User: What chemical problem does this site pose for a nanobody?

Reply: The target, an Alteromonas protein containing a ribosomal protein L7/L12 C-terminal domain, offers a largely helical surface where lysines and acidic residues sit among hydrophobic side chains. A binder has to cover the greasy parts without leaving charges buried and unpaired. All structures and binding outcomes here are computed predictions, with no experimental measurement behind them.

User: Here are the sequences, each numbered sequentially, without an antibody numbering scheme.

Target: MFGKREVYGIFTCVFASLVIAEYLHGASESLFYNWVLGMMIFAGLFIGELCESRKVITNAYKAKTKEEKARLKKGFDEAILRNDKPAAMKAYRHLKGCGLKEAKAHVESVLSNQPNN

Starting nanobody: DVQLVESGGGLVQAGGSLRLSCAASGFTSSYYLDYWGRQAPGKGREWVSGINSDGDITAYASSVKGRFTISRDNAKNTLYLQMNNLKPEDTALYYCVKIDIDDDGDGHYYYVDRYWGQGTQVTVSS

Modelled complex:
């Protein structure tokens, strides 16, 4: 079933084709205006629908990422609390999207201030 | 001026219970990782149990799991360790540590400071 985006895109293409055809045939000024106006209306509707769709997708992504980051943050804090270097490095890599070298440097800096034997 | 003061230690018979307290003052940050450690005579330090400032992260060493319970009272700024079914092996100096954290919320700690109390002695006789 066609959604608003597909419908607006189809009509934009139809009116653009009519504008081109009328330009090539030297159409009357009123017919040319009608096709240009139609193209502009449906292109605007199409762009509006794309912006709304991107806005919805972006908001859902931000929410999912925020929840996942919160879970990983808890796992990182627990690993630091337990002095569990491998678990802390794993969580940090997933949180920052970084390599092992960077995660090791950060975690070792944090853990070097822990009481130890 | 920041301070940690432990209390509640003492002499107890095997199988008994004690409740340790760690009163904190002078701290202004909103996020901490707190833990109890212990050191038996002639041995190294052992991590025992930890809790974050929100109370939704708790962890225990396997040697004390099921017998010790960590908790906190944020209104009193006090950390607790309830120790049940004590064994002679639990004899140690118990100390609290507060890890003061300034982070970006994503696991990067911009600054980490640790504060230690002086400890409270727990002695478990057989």
């Amino acid at each position: 079933m066609f959604g608003k985006r597909e419908v607006y895109g189809i009509f934009t293409c139809v009116f653009a084709s009519l504008v081109i055809a009328e330009y090539l045939h030297g159409a009357s000024e009123s017919l040319f205006y009608n096709w240009v106006l139609g193209m502009m209306i449906f292109a605007g509707l199409f762009i509006g629908e794309l912006c709304e769709s991107r806005k919805v997708i972006t908001n859902a992504y931000k929410a999912k990422t925020k929840e996942e980051k919160a879970r990983l943050k808890k796992g990182f804090d627990e690993a630091i609390l337990r002095n569990d270097k491998p678990a802390a490095m794993k969580a940090y890599r997933h949180l920052k999207g970084c390599g092992l070298k960077e995660a090791k440097a950060h975690v070792e800096s944090v853990l070097s201030n822990q009481p130890n034997n | 001026d920041v301070q940690l003061v432990e209390s509640g230690g003492g002499l107890v018979q095997a199988g008994g219970s004690l409740r340790l307290s760690c009163a904190a003052s002078g701290f202004t940050s909103s996020y901490y990782l707190d833990y109890w450690g212990r050191q038996a005579p002639g041995k190294g330090r052992e991590w025992v149990s930890g809790i974050n400032s929100d109370g939704d992260i708790t962890a225990y060493a396997s040697s004390v799991k099921g017998r010790f319970t960590i908790s906190r009272d944020n209104a009193k700024n006090t950390l607790y360790l309830q120790m049940n079914n004590l064994k002679p092996e639990d004899t140690a100096l118990y100390y609290c540590v507060k890890i003061d954290i300034d982070d970006d919320g994503d696991g990067h700690y911009y600054y980490v400071d640790r504060y230690w109390g002086q400890g409270t002695q727990v002695t478990v006789s057989s």

The starting design is the current lead. In the first step, do D to W at position 106 and Y to W at position 109 push predicted affinity up or down?

Reply: Down, by a lot. Both are in CDR3. Binder D106 only grazes the target, but Y109 rests against target F76, I80 and V110, hydrogen-bonds to D77, and reaches H106 through its backbone. The variant cannot be placed reliably. Tryptophan lacks tyrosine's hydroxyl and may be too broad here, though either mutation could be responsible.

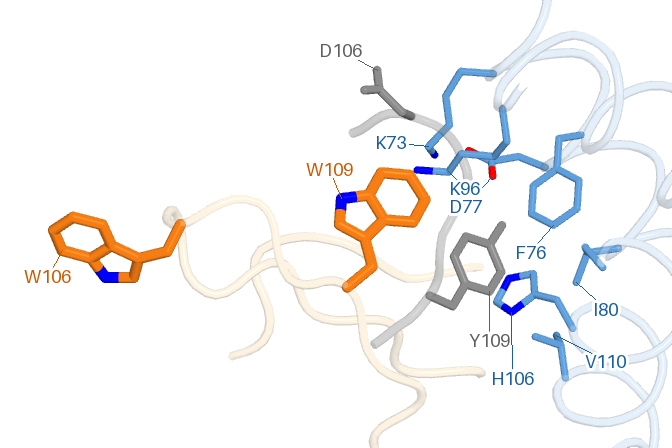
Y109W and D106W overlaid on the earlier pose near target F76, D77, I80 and K96, with old side chains gray, new ones orange and target residues blue. The close-ups each come from a single predicted structure, whose polar contacts are dashed; some don't hold up in repeat predictions, and the text doesn't count them.

User: Are D to W at position 56 and Y to R at position 109 expected to increase affinity?

Reply: No, a large decrease is expected. Binder D56, in CDR2, forms a salt bridge with target K74 that tryptophan cannot make. Arginine at 109 could in principle pair with target D77, but it brings charge to a hydrophobic patch. No dependable pose emerges to test either idea.

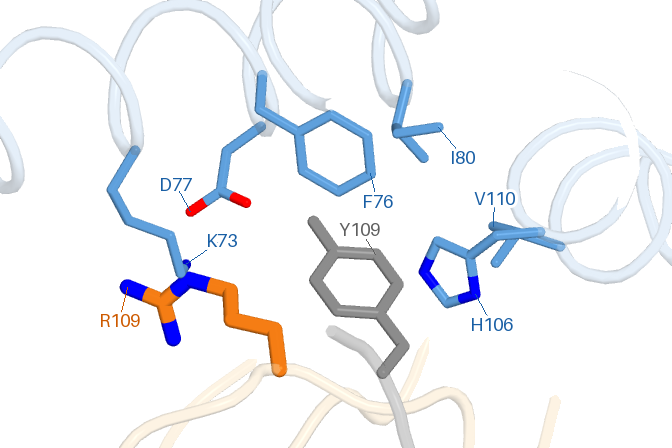
Y109R superimposed on the earlier pose beside target F76, D77, I80 and V110.

User: Would a variant with I to T at position 99 and D to N at position 104 be preferred over the current lead?

Reply: No, their predicted binding is about equal. In CDR3, binder residue 99 stays marginal, and N104 gives up the salt bridge to target K96. The nanobody shifts, with framework W47 leaving target L81 and R82 for Q114 and P115. The new contacts may offset the losses. Neither mutation is kept.

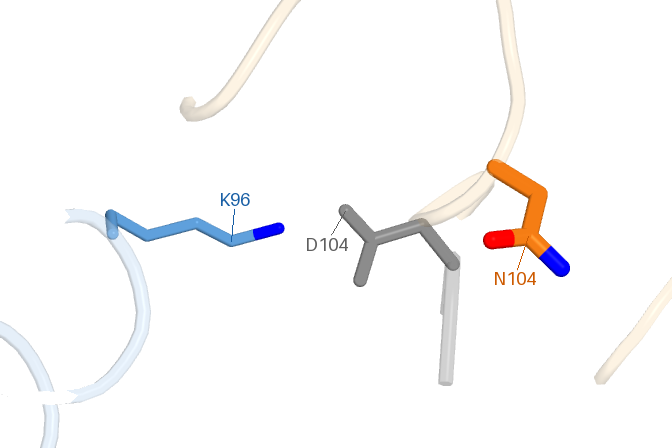
D104N shown with target K96.

User: True or false: Y to V at position 31 with A to L at position 59 would favor binding.

Reply: False; the prediction strongly disfavors it. Binder Y31, in CDR1, leans on target D77 and hydrogen-bonds to it, a bond valine's side chain cannot form. CDR2's A59 sits against target R82, where leucine may be crowded. These remain inferences, since the variant's placement is uncertain.

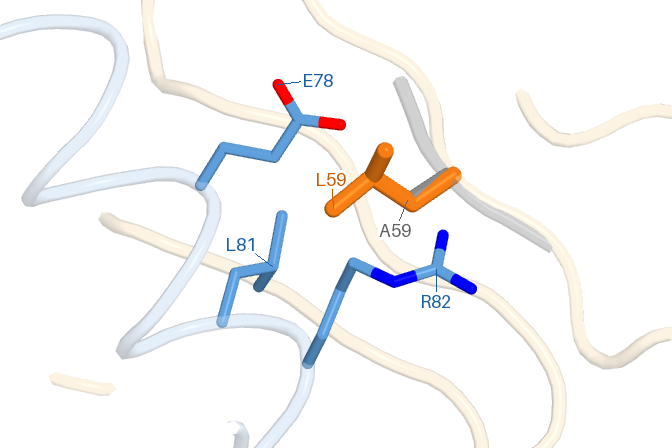
A59L overlaid on the earlier pose near target E78, L81 and R82.

User: Is predicted binding gained or reduced with Y to R at position 31 and I to R at position 99?

Reply: Reduced. Binder R31 might seem a natural partner for target D77, but K73 is nearby and could repel it. Position 99, previously just brushing target Q114, also takes on a long, charged side chain. Without a trustworthy pose, the cause stays open.

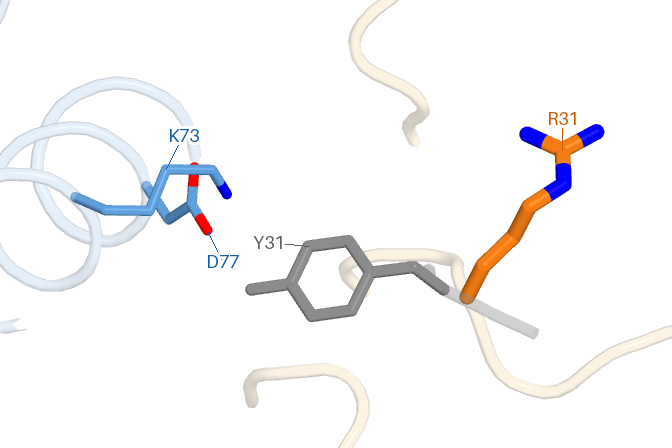
Y31R placed on the earlier pose beside target K73 and D77.

User: Which direction does modelled binding move with I to A at position 57 and H to G at position 108?

Reply: Sharply upward, and this variant becomes the current lead. In CDR2, binder I57 lies against target K74 and E78, whereas A57 lies against D77 and E78. In CDR3, G108 gives up histidine's hydrogen bond to target Y92 and its snug contact with H106. Meanwhile, binder Y31 gains a hydrogen bond to target K73, and Y35 and W47 settle against Q114 and N116, respectively. Trimming side chains may let the whole surface seat better, despite some lost contacts, but neither mutation can be credited alone.

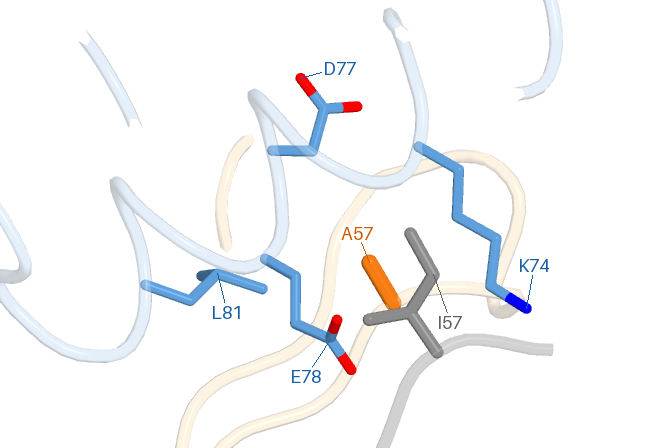
I57A among target K74, D77, E78 and L81.

User: What is your view of Y to N at position 31 with D to S at position 104: is predicted affinity up or down?

Reply: Far down. Binder Y31's hydrogen bonds to target K73 and D77 disappear, as does D104's salt bridge to K96, and neither replacement finds a lasting partner. Asparagine is polar but probably too short. Removing the charge at 104 is tolerated in the earlier step, which casts suspicion on position 31, although the backgrounds differ.

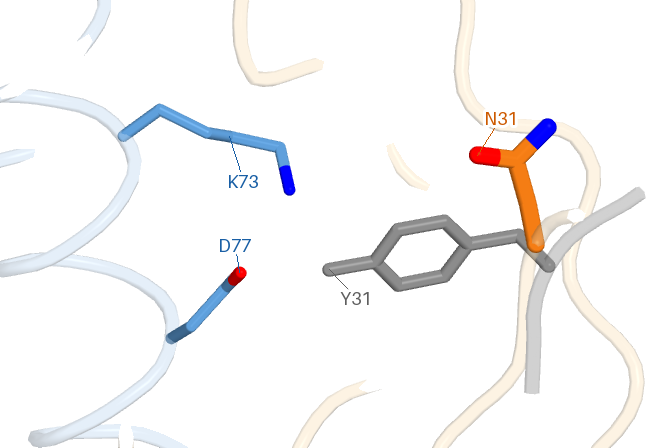
Y31N shown with target K73 and D77.

User: Should we expect higher affinity from L to Q at position 33 and G to D at position 107?

Reply: No, much lower affinity is expected. Binder L33, in CDR1, touches target L81, and the backbone of CDR3's G107 hydrogen-bonds to target H106. The variant has no well-defined pose. Both mutations may put polar groups against hydrophobic surface, near target L81 in one case and F76 and L95 in the other.

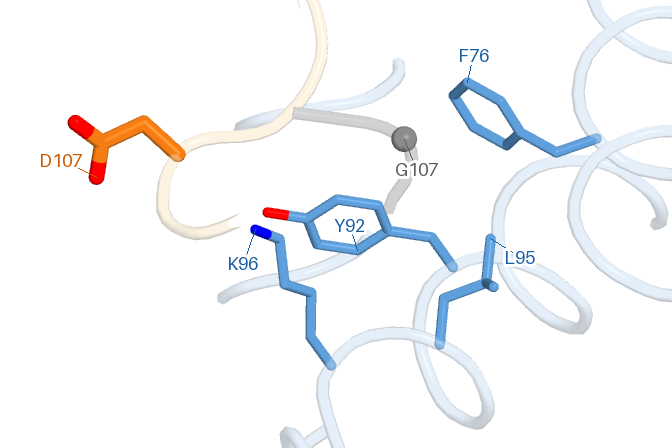
G107D overlaid on the earlier pose near target F76, Y92, L95 and K96.

User: Would A to T at position 57 with T to Y at position 58 be preferred over the current lead?

Reply: No, the current lead is predicted to bind far better. Binder A57 fits against target D77 and E78, while its CDR2 neighbor T58 skims E78 and L81. Threonine at 57 restores a branch near the backbone, like the original isoleucine, and tyrosine adds bulk next door. Crowding is plausible, though the pose is too uncertain to show it.

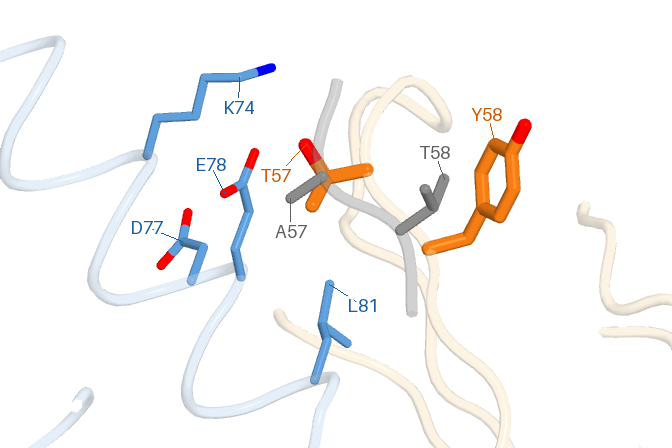
A57T and T58Y near target K74, D77, E78 and L81.

User: True or false: D to Y at position 106 with Y to I at position 109 would favor binding.

Reply: False; predicted binding falls steeply. Binder D106 contacts target K96, while Y109 now hydrogen-bonds to both K73 and D77 and lies against F76 and V110. The pose moves, and neither new residue holds on to the target. Isoleucine offers hydrophobicity without tyrosine's reach or hydroxyl. That would fit the other substitutions at 109, although each comes with a second mutation.

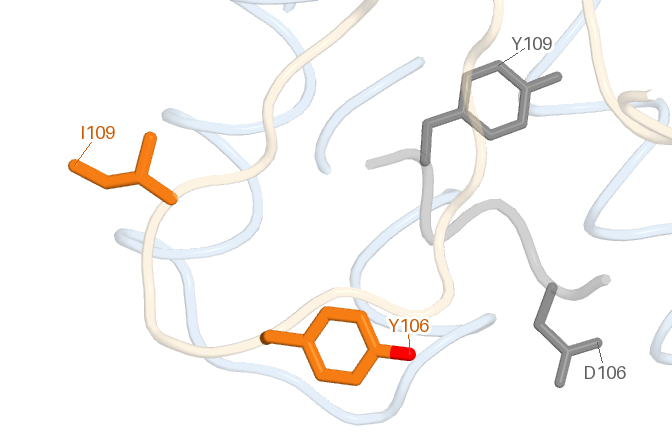
Y109I and D106Y, with the old binder laid onto the new pose and no target residue near enough to draw.

User: Does the prediction show binding gained or reduced with I to E at position 51 and D to A at position 56?

Reply: Reduced. In CDR2, binder residue 51 only grazes target L81 either way, so glutamate adds a charge with no evident partner. A56 loses aspartate's close contact with target K74, and nearby binder N52 comes away from D77. The loop appears to sit less snugly.

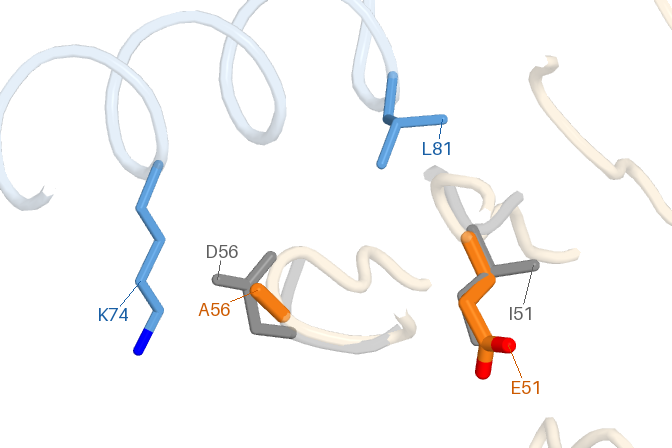
D56A and I51E shown with target K74 and L81.

User: Which way does computed binding move with I to M at position 51 and G to S at position 105?

Reply: Steeply downward. Binder I51 has only faint contact with target L81, as does CDR3's G105 with K73, and the variant cannot be positioned with confidence. The contacts do not explain this result, though glycine may allow a loop shape that serine resists.

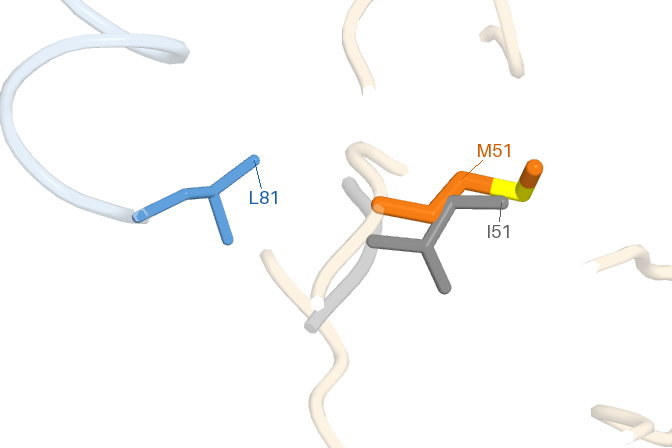
I51M beside target L81.

User: How about T to I at position 58 and Y to L at position 111: predicted affinity up or down?

Reply: Well down. Binder T58 is at the fringe, near target E78 and L81, while CDR3's Y111 rests against N113. Leucine lacks the flat ring that can lie along an amide, which may matter, but no reliable pose is available to separate the two effects.

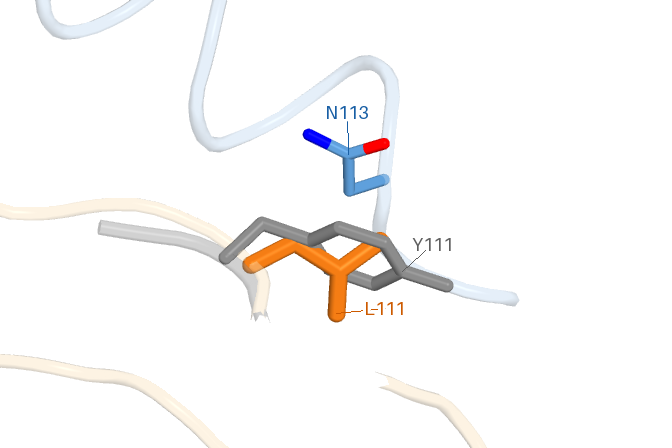
Y111L superimposed on the earlier pose next to target N113.

User: Is an increase in affinity expected from L to F at position 33 and G to Y at position 107?

Reply: Yes, an increase is expected, and this becomes the current lead. Where binder L33 touches target L81, F33 spans D77, I80 and L81. Y107 trades glycine's backbone hydrogen bond to target H106 for side-chain contact with K73 and L95. Binder D103 and D104 lose their salt bridges, but D54 gains one to target K73, and D106's backbone bonds to K96. The rings plausibly cover hydrophobic surface, including lysine's carbon chain, that suits the earlier glutamine and aspartate poorly. Their individual contributions are unknown.

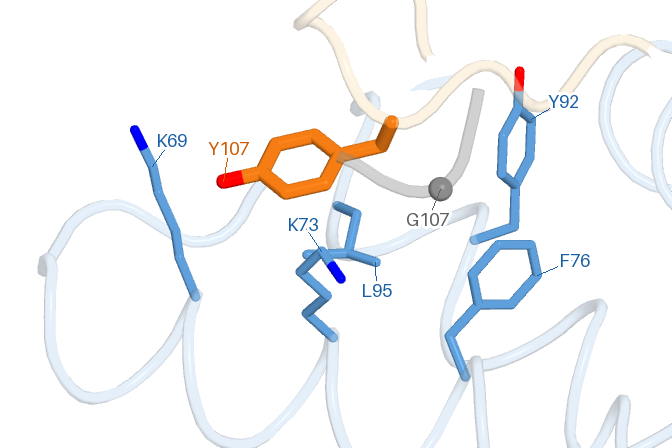
G107Y among target K69, K73, F76, Y92 and L95.

User: Would D to F at position 56 with Y to S at position 111 be preferred over the current lead?

Reply: No, the current lead is strongly preferred in the prediction. Binder D56 is by now only lightly touching target K74 and E78, while Y111 still rests on N113. Neither replacement keeps a stable contact, and the nanobody shifts, breaking binder D54's salt bridge to target K73. Losing the ring at 111 may again contribute, as may a hydrophobic residue in charged surroundings at 56.

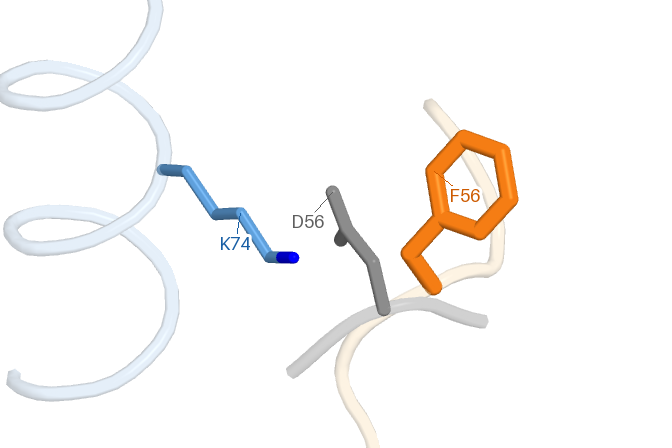
D56F shown with target K74.

User: Which design is best overall?

Reply: The one carrying L to F at position 33, I to A at position 57, G to Y at position 107 and H to G at position 108. It is predicted to bind far better than the starting design, with a confidently modelled interface.

Final nanobody: DVQLVESGGGLVQAGGSLRLSCAASGFTSSYYFDYWGRQAPGKGREWVSGINSDGDATAYASSVKGRFTISRDNAKNTLYLQMNNLKPEDTALYYCVKIDIDDDGDYGYYYVDRYWGQGTQVTVSS

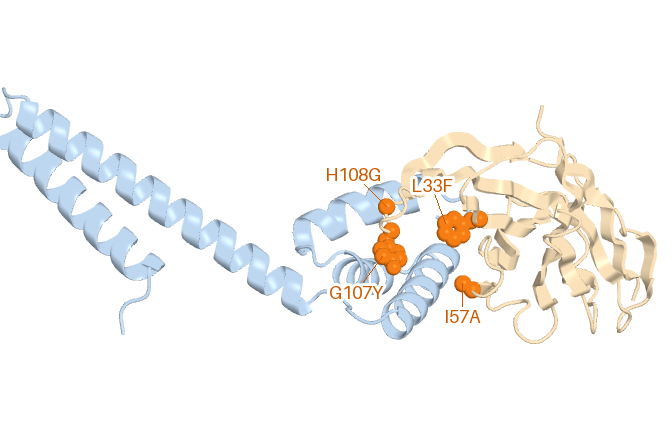
The whole final complex, with the target pale blue, the binder pale orange and side chains that differ from the start as orange spheres.

User: What does this target want from a binder?

Reply: The predictions favor aromatic side chains along the target helix running from K73 to L81. Tyrosines at binder positions 31 and 109 hydrogen-bond to target K73 and D77, with Y109 also covering F76 and I80. Binder F33 covers target I80 and L81, and Y107 reaches L95. Toward the target's C terminus, binder Y111 meets N113 and Y35 bonds to Q114. Aspartates at binder positions 54 and 106 pair with target K73 and K96, and small residues appear to suit 57, 59 and 108.

The predictions argue against replacing the binder's tyrosines at 31, 109 and 111 or its aspartates at 56 and 106, adding bulk at 57 to 59, or pairing glutamine at 33 with aspartate at 107. Because every step changes two residues, these preferences are inferences from pairs.